# Binder surface on the DUF971 family protein (Burkholderiaceae)

The binder covers a patch of the target built from three parts. One is a helix carrying A38, E39, R41, W42 and L45. Beside it lie strand residues Q69, I80 and P82, with R78 in a neighbouring loop. At the far edge is the loop holding G65 and Y66. The patch is mostly greasy, but R41 and R78 give it positive charge.

The binder is a 78-residue minibinder. In the starting design, helix 4 did most of the work: F61, F64, F65 and L72 covered nonpolar ground, while E58 and D62 formed salt bridges with the target's R78. F27 and F31 on helix 2 and F52 in a loop added contacts to the target's helix.

All structures here are computed models, and every verdict on binding comes from a predicted score of the interface, not from an experiment.

Target sequence: MKSPRQIEFNARALTLHWDDGPAQRIASRVLRMRCPCAECRWLRLDGNAPVVPPDIAILEIRPAGYGMQLVFSDKHERGIFPWAYVEQLSAQLPAPLPHSAAPHGPFRTVSKSV

Starting design, the first reference: MKKKKLKEIFNEIFQEFPQKYLNDEEFEEIFESFIKDFLKNLGKEDEKSNKFSKEEKELIFDIFFEFEKFYLSYLQKN

In silico complex, binder last:
């Protein structure tokens, strides 16, 4: 399973830097809407969606070898996002990242752990 | 007979799981099987999961959260 070289985030977005190719940026709201935890998958399979505040933010990223756990400002924290899934989400977005990557405010770098 | 620890039970289940990350439809099949076994242990084997109490749902989601951590770690190493 391929993992990014560097992960950055702020309240509004996650940015993934890969060894090859352009950086990928995913809005915090998209990540929360598409959270792959059992509760969120169950909602989607029932034809529903999680209730996501418009100002949803990523508060913390807990990396692991297979992916990352995200902690959101609505206290939702069971979401484990494998790297392949995150790459898939970026590919499915209706507006791909600009070729120059345009961050909105300062990003924080995530320390990798094993 | 030895009592099985939760981690030993997860390891046995992982041996039978597909060697890939599951899409939502594949997840549903496995998750429904897990829920049916859980319901049998509660005496509710003919009911849908929407009849769980709030506390029971939280327990199910916590258990699956721990299962996912072990499963994804297993897939990465194997």
């Amino acid at each position: 399973m391929k993992s990014p070289r560097q992960i950055e985030f702020n309240a509004r977005a996650l940015t993934l830097h890969w060894d090859d190719g352009p950086a990928q940026r995913i809005a915090s709201r998209v990540l929360r809407m598409r959270c792959p935890c059992a509760e969120c998958r169950w909602l989607r399979l029932d034809g529903n969606a999680p209730v996501v505040p418009p100002d949803i933010a990523i508060l913390e990223i807990r990396p692991a070898g297979y992916g990352m756990q995200l902690v959101f400002s609505d206290k939702h924290e069971r979401g484990i996002f494998p790297w392949a899934y995150v790459e898939q989400l970026s590919a499915q977005l209706p507006a791909p990242l600009p070729h120059s990557a345009a961050p909105h405010g300062p990003f924080r770098t995530v320390s990798k752990s094993v | 007979m030895k009592k099985k620890k939760l981690k030993e039970i997860f390891n046995e289940i992982f041996q039978e799981f597909p060697q890939k990350y599951l899409n939502d439809e594949e997840f549903e099949e496995i998750f429904e099987s897990f829920i049916k076994d859980f319901l049998k242990n509660l005496g509710k084997e003919d009911e849908k999961s929407n009849k769980f109490s709030k506390e029971e749902k939280e327990l199910i989601f916590d258990i699956f959260f721990e299962f996912e951590k072990f499963y994804l770690s297993y897939l990465q190493k194997n």

## Helix 4 over A38, R78 and I80

The first mutant carried three changes: Y to E at position 21, E to D at position 28 and F to L at position 64. With them, the binder was predicted to bind the target about equally well, so the reference stayed. Binder residues 21 and 28 had no steady target contact before or after. L64 still touched the target's A38, as F64 had, probably because leucine is also nonpolar. The binder shifted, bringing K5 and I9 to the target's W42, while K69 let go of I80.

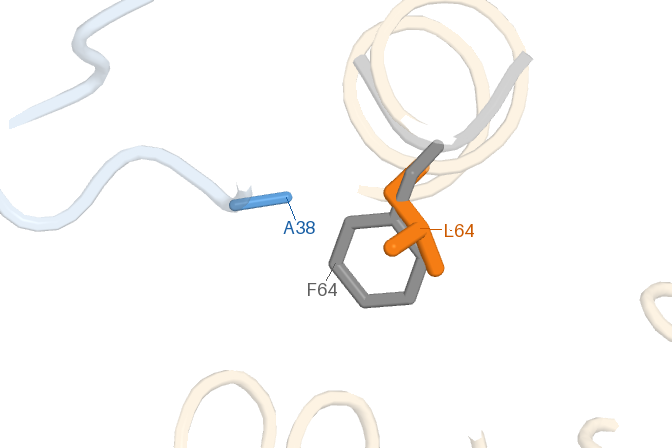
F to L at position 64, with the old side chain in gray, the new one in orange and the target's A38 in blue. Here and below, any dashes link polar atoms that lie close in one sampled model; only those that persist from model to model count as bonds in the text.

The next mutant combined D to H at position 62, F to M at position 65 and E to K at position 68. What happened to predicted binding was that it went down sharply, and the reference was kept. F65 had covered the target's Q69, R78 and I80, and D62 had paired with R78. The model no longer settled on a reliable placement. Losing the aromatic ring at 65 may have contributed, but the three changes cannot be separated.

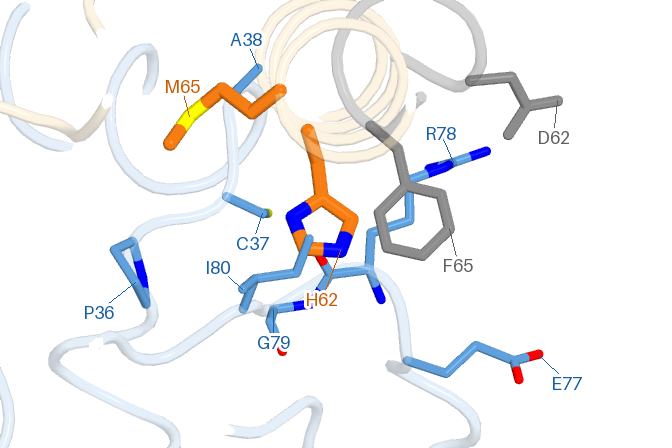
F to M at position 65 and D to H at position 62, laid onto the earlier pose near the target's R78 and I80.

A mutant with S to G at position 49, F to Y at position 65 and E to G at position 68 was built from the same reference. Toward the target, it was predicted to be by far the weaker binder, and was dropped. S49 had rested on the target's W42, a contact glycine has no side chain to make. Y65 kept a ring but added a polar hydroxyl, possibly unwelcome near I80. Again, no dependable pose remained to show which change mattered.

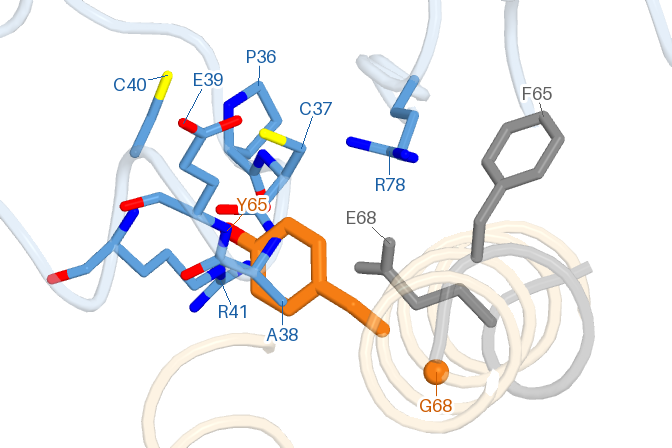
F to Y at position 65 and E to G at position 68, laid onto the earlier pose near the target's A38, R41 and R78.

Status of Y to F at position 21, F to E at position 27 and F to E at position 65: predicted affinity was heavily diminished versus the reference, which stayed in place. F27 had packed on the target's R41, and F65 on Q69, R78 and I80. Glutamate could in principle pair with either arginine, yet the placement became unreliable. A likely reason is that two nonpolar surfaces were exchanged for charged ones.

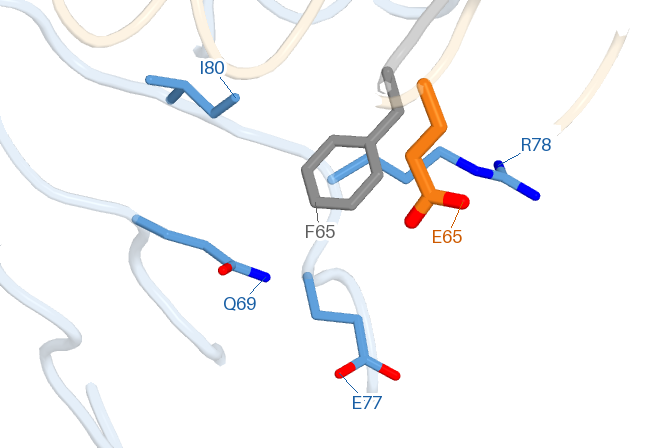
F to E at position 65, laid onto the earlier pose beside the target's Q69, E77, R78 and I80.

L to F at position 22, F to Y at position 61 and E to I at position 68 likely made the binder, by prediction, far looser than the reference, so none was kept. F61 had sat among the target's A38, E39, W42 and R78. Tyrosine is close in size but carries a hydroxyl, which may have suited that mostly nonpolar pocket poorly. L22 had no steady contact, and E68 only a marginal one with P36 and I80. The contacts do not say which change did the harm.

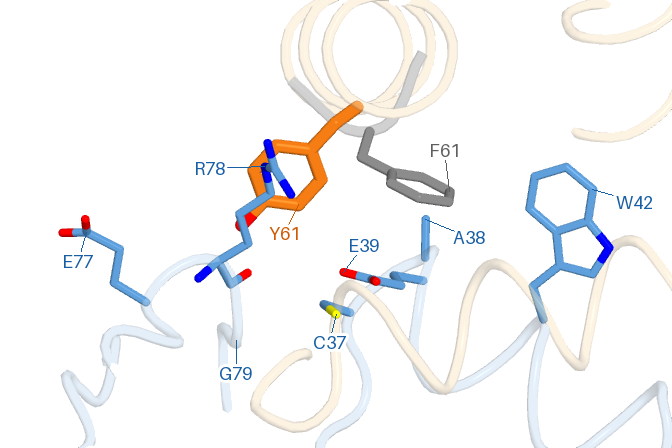
F to Y at position 61, laid onto the earlier pose among the target's A38, E39, W42 and R78.

## From A64 across to W42

With D to E at position 24, E to D at position 32 and S to E at position 73, the binder was predicted to bind the target better. This mutant became the new reference. Positions 24 and 32 kept their negative charge and still had no steady target contact. S73 had only grazed the target's Y66, whereas E73 packed on A64, perhaps because it is longer. The binder also shifted: K5 reached W42 and formed a salt bridge with D46, and I9 met A38. Similar gains by K5 had come with no predicted improvement in the first mutant, so they are not a full explanation.

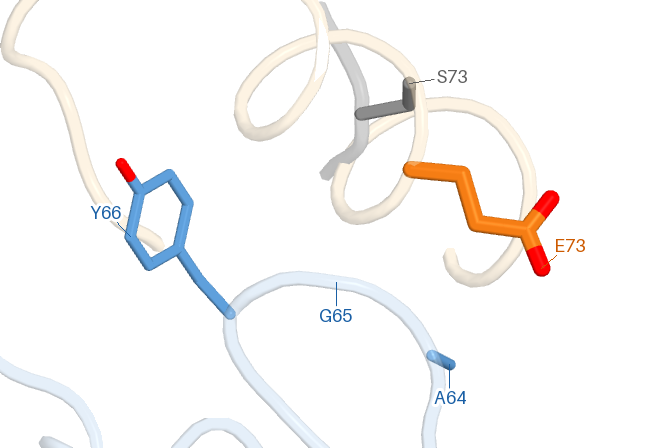
S to E at position 73 beside the target's A64, G65 and Y66.

The next mutant took K to W at position 5, E to L at position 8 and E to M at position 68. Predicted binding went down by a large margin, and the reference was unchanged. K5 had touched the target's W42 and L45 and paired with D46, E8 had packed on L45, and E68 on I80. Tryptophan is much bulkier than lysine and cannot replace its charge, a plausible problem at position 5. With no trustworthy pose, the blame stays shared.

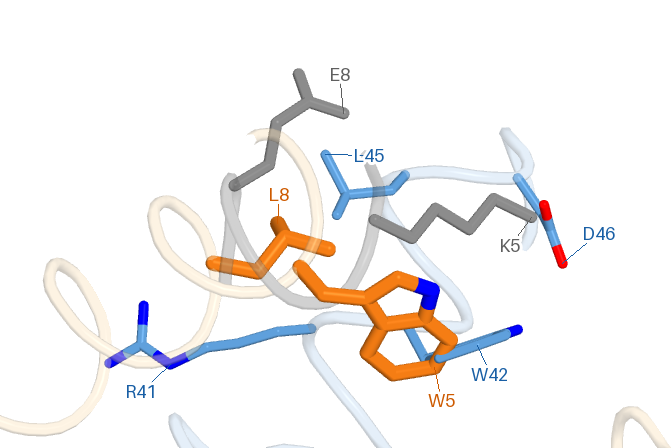
K to W at position 5 and E to L at position 8, laid onto the earlier pose near the target's R41, W42, L45 and D46.

The mutant with F to W at position 61, E to H at position 68 and L to Y at position 72 was built from the reference. It was predicted to be a much weaker binder, and was not carried forward. F61 had filled the space by A38, E39, W42 and R78, and L72 had packed on Y66, I80 and P82. Both replacements are larger, so crowding is a reasonable guess, though the model gave no firm placement to confirm it.

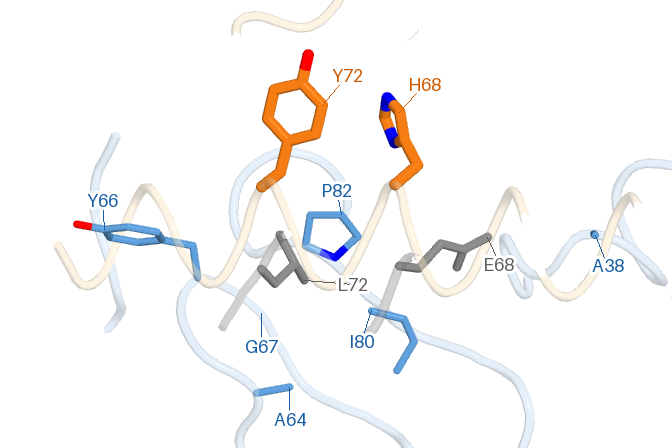
L to Y at position 72 and E to H at position 68, laid onto the earlier pose near the target's Y66, I80 and P82.

## R41, R78 and the G65 loop

Status of E to V at position 12, D to M at position 62 and E to W at position 68: predicted affinity fell far below that of the reference, which remained. E12 had formed a salt bridge with the target's R41, and D62 one with R78. Valine and methionine carry no charge, so both pairings were given up at once. That probably hurt, although the change at 68 may have added to it.

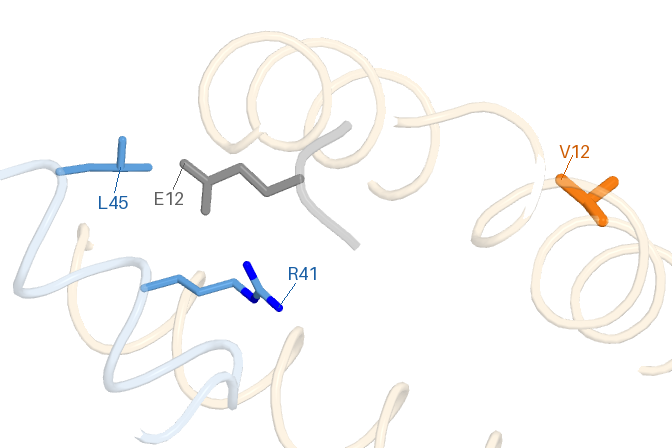
E to V at position 12, laid onto the earlier pose beside the target's R41 and L45.

I to D at position 13, F to E at position 65 and E to Q at position 73 likely made the binder much looser than the reference, according to the prediction, and were discarded. I13 had packed on the target's R41, F65 on Q69, R78 and I80, and E73 on A64. The new acids had arginines nearby, but the pose was still lost. Putting charge where F65 had met I80 is one likely cost.

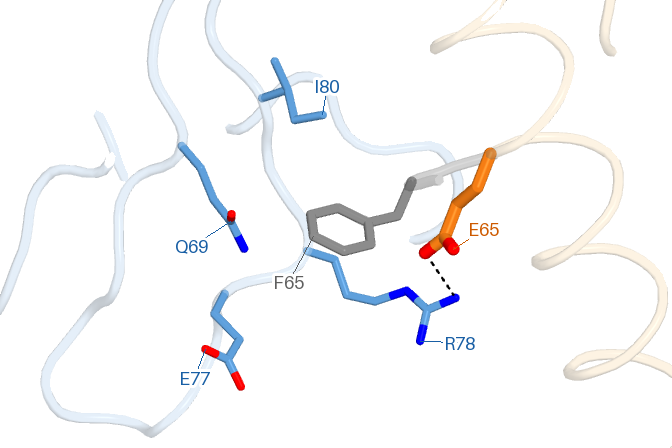
F to E at position 65 near the target's Q69, E77, R78 and I80.

With K to I at position 5, D to N at position 62 and Q to R at position 76, the binder was predicted to bind the target better, and this mutant became the reference. I5 gave up the salt bridge with D46 but kept W42 and L45, two nonpolar neighbours that isoleucine plausibly suits. N62 replaced the salt bridge to R78 with a hydrogen bond. R76 covered both G65 and Y66, where Q76 had covered only G65. Elsewhere, I60 gained W42, and E73 gained a hydrogen bond to the backbone of G65. The credit belongs to the set.

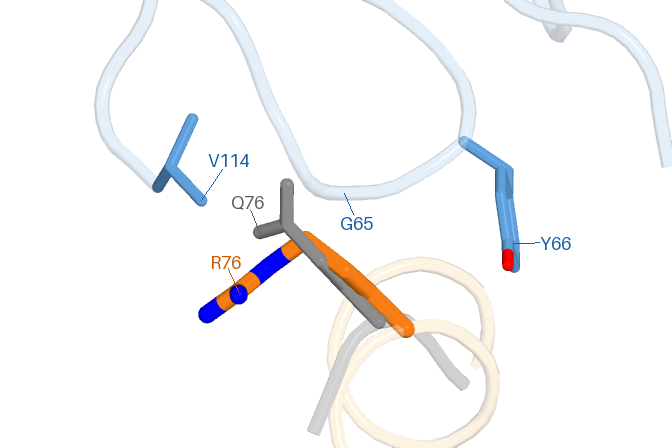
Q to R at position 76 beside the target's G65, Y66 and V114.

## W42 and Y66, at opposite ends of the patch

The next changes were I to L at position 9, K to L at position 36 and L to K at position 39. Predicted binding went down, though less drastically than in many earlier mutants, and the reference stayed. L9 kept the target's R41 and W42 and gained L45, but lost A38. The different shape of leucine may explain that exchange. Positions 36 and 39 had no steady target contact, yet their part in the result cannot be excluded.

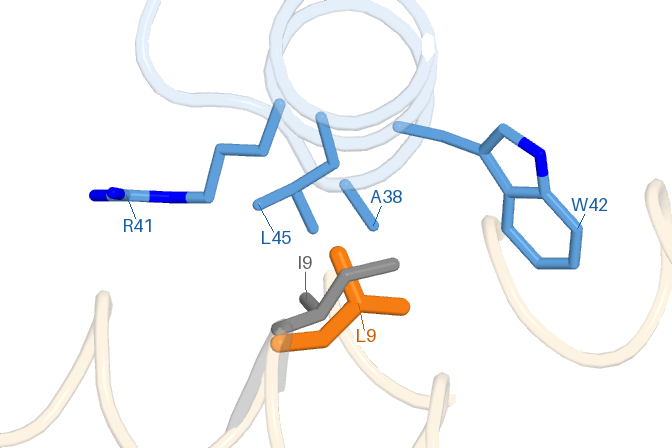
I to L at position 9 among the target's A38, R41, W42 and L45.

A mutant with K to F at position 57, F to V at position 61 and R to W at position 76 was built from the reference. It was predicted to be far weaker toward the target, and was set aside. This time the pose was clear. F57 held W42 and added E39, and W76 held G65 and Y66 and added M1. V61, however, lost A38 and W42, probably because it is much smaller than phenylalanine. E68 also lost I80, and E73 its hydrogen bond to G65, so new aromatic contacts did not make up for the rest.

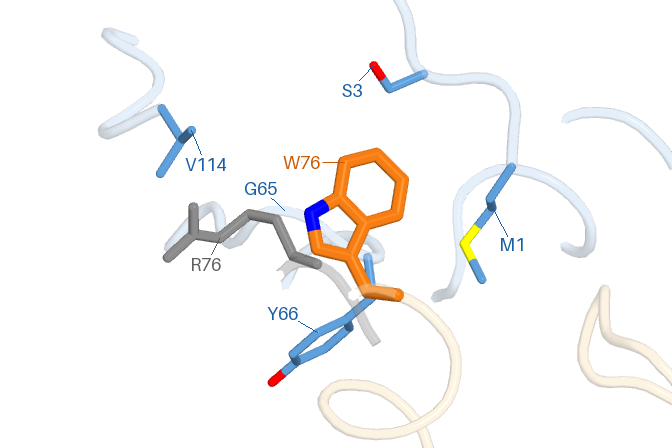
R to W at position 76 near the target's M1, G65, Y66 and V114.

## Helix 1, the loop after it, and R78

Status of I to L at position 5, Q to K at position 19 and F to D at position 65: predicted affinity was greatly diminished versus the reference, which was retained. I5 had packed on the target's W42 and L45, and Q19 had no steady contact. Leucine is as greasy as isoleucine, so the charge placed at 65, against I80, is the more suspect change. The model offered no reliable pose to settle it.

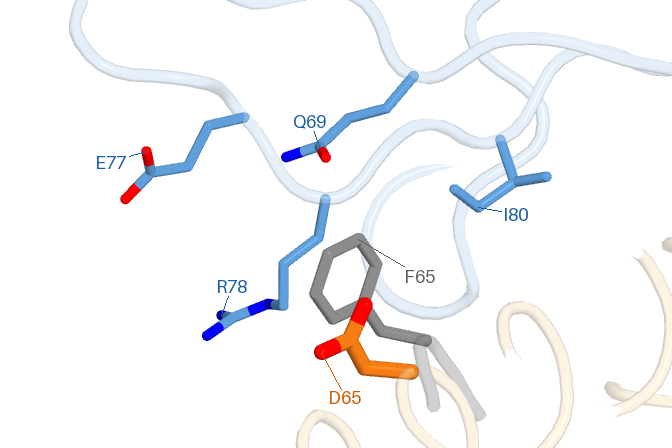
F to D at position 65, laid onto the earlier pose near the target's Q69, E77, R78 and I80.

I to L at position 5, F to W at position 17 and E to D at position 58 likely made the binder far looser than the reference, again by prediction, and were not kept. F17 had packed on the target's P82, and E58 had bridged to R78. Aspartate keeps the charge but is shorter, and tryptophan is larger than phenylalanine. Either misfit could matter, but the contacts do not single one out.

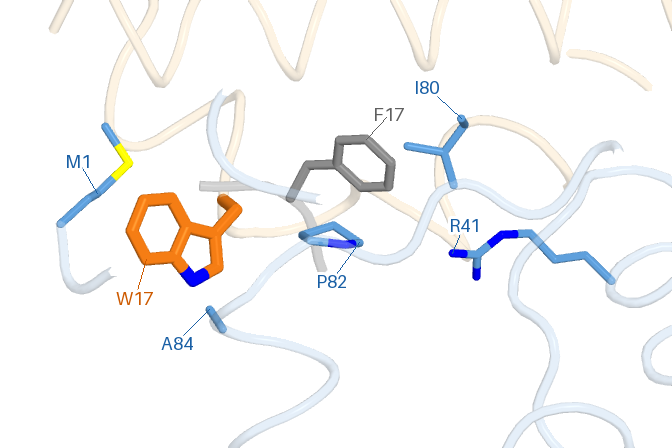
F to W at position 17, laid onto the earlier pose near the target's M1, I80 and P82.

With I to V at position 9, E to P at position 12 and K to R at position 57, the binder was predicted to bind the target much worse, leaving the reference in place. The binder moved, and positions 5, 9, 12 and 13 lost their contacts with the target's helix, including the salt bridge from E12 to R41. Proline disrupts helices, so the change at 12 is a likely contributor. E58 also ended up near E39, a like charge.

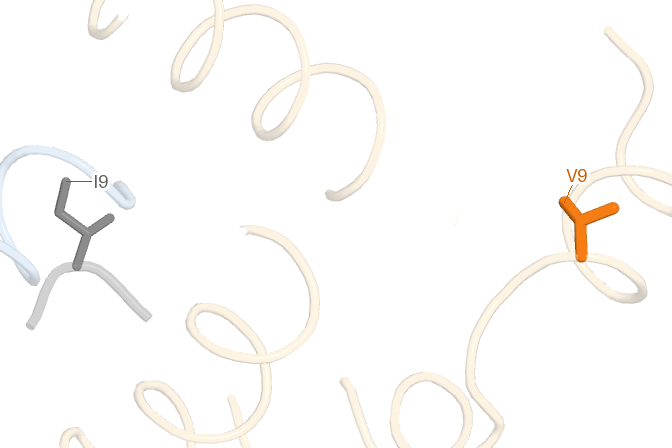
I to V at position 9, with the old binder laid onto the new pose and no target residue close enough to be drawn.

## The final design

The best design overall was the mutant with I5, N62 and R76, which also carried E24, D32 and E73 from the earlier improvement. It was predicted to bind far better than the starting design.

Final design: MKKKILKEIFNEIFQEFPQKYLNEEEFEEIFDSFIKDFLKNLGKEDEKSNKFSKEEKELIFNIFFEFEKFYLEYLRKN

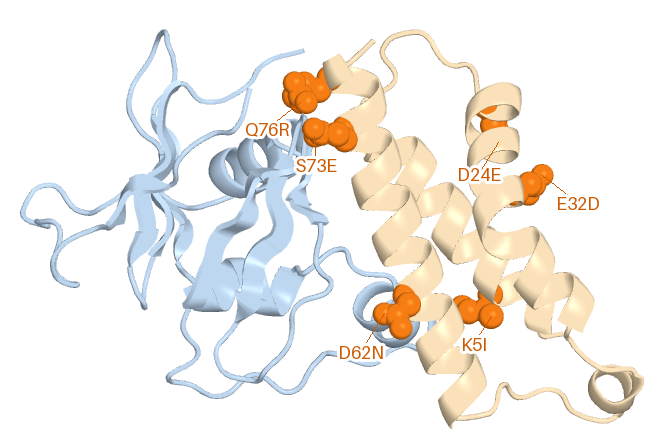
The whole final complex, with the target in pale blue, the binder in pale orange and the side chains that differ from the start as orange spheres.

## What this target wants from a binder

The predictions favored a nonpolar core on helix 4. Phenylalanine at 65, over I80 and R78, was the clearest case: M, Y, E and D there all came with large predicted losses. F61, between A38 and W42, followed the same pattern with Y, W and V. Every one of these mutants carried other changes, so the lesson rests on repetition, not isolation. Position 64 was more forgiving, since leucine appeared there at no predicted cost.

Helix 1 was favored as a second contact surface on the target's helix. I5 and I9 suited the ground around W42, and E12 supplied a negative charge for R41. W or L at 5, L or V at 9, and V or P at 12 all appeared in weaker mutants, always in company.

Around R78, the predictions favored an acid at 58 and either D or N at 62, which suggests that a polar partner can serve at 62 without full charge. Near G65 and Y66, E73 and R76 belonged to the favored combinations. E68 is best left alone for now: six different replacements all came with large predicted losses, though never by themselves.

The changes to avoid are charge at 65, altered size or added polarity at 61, and anything likely to break helix 1. New contacts alone are a poor guide, because several mutants gained some and were still predicted to bind no better, or worse.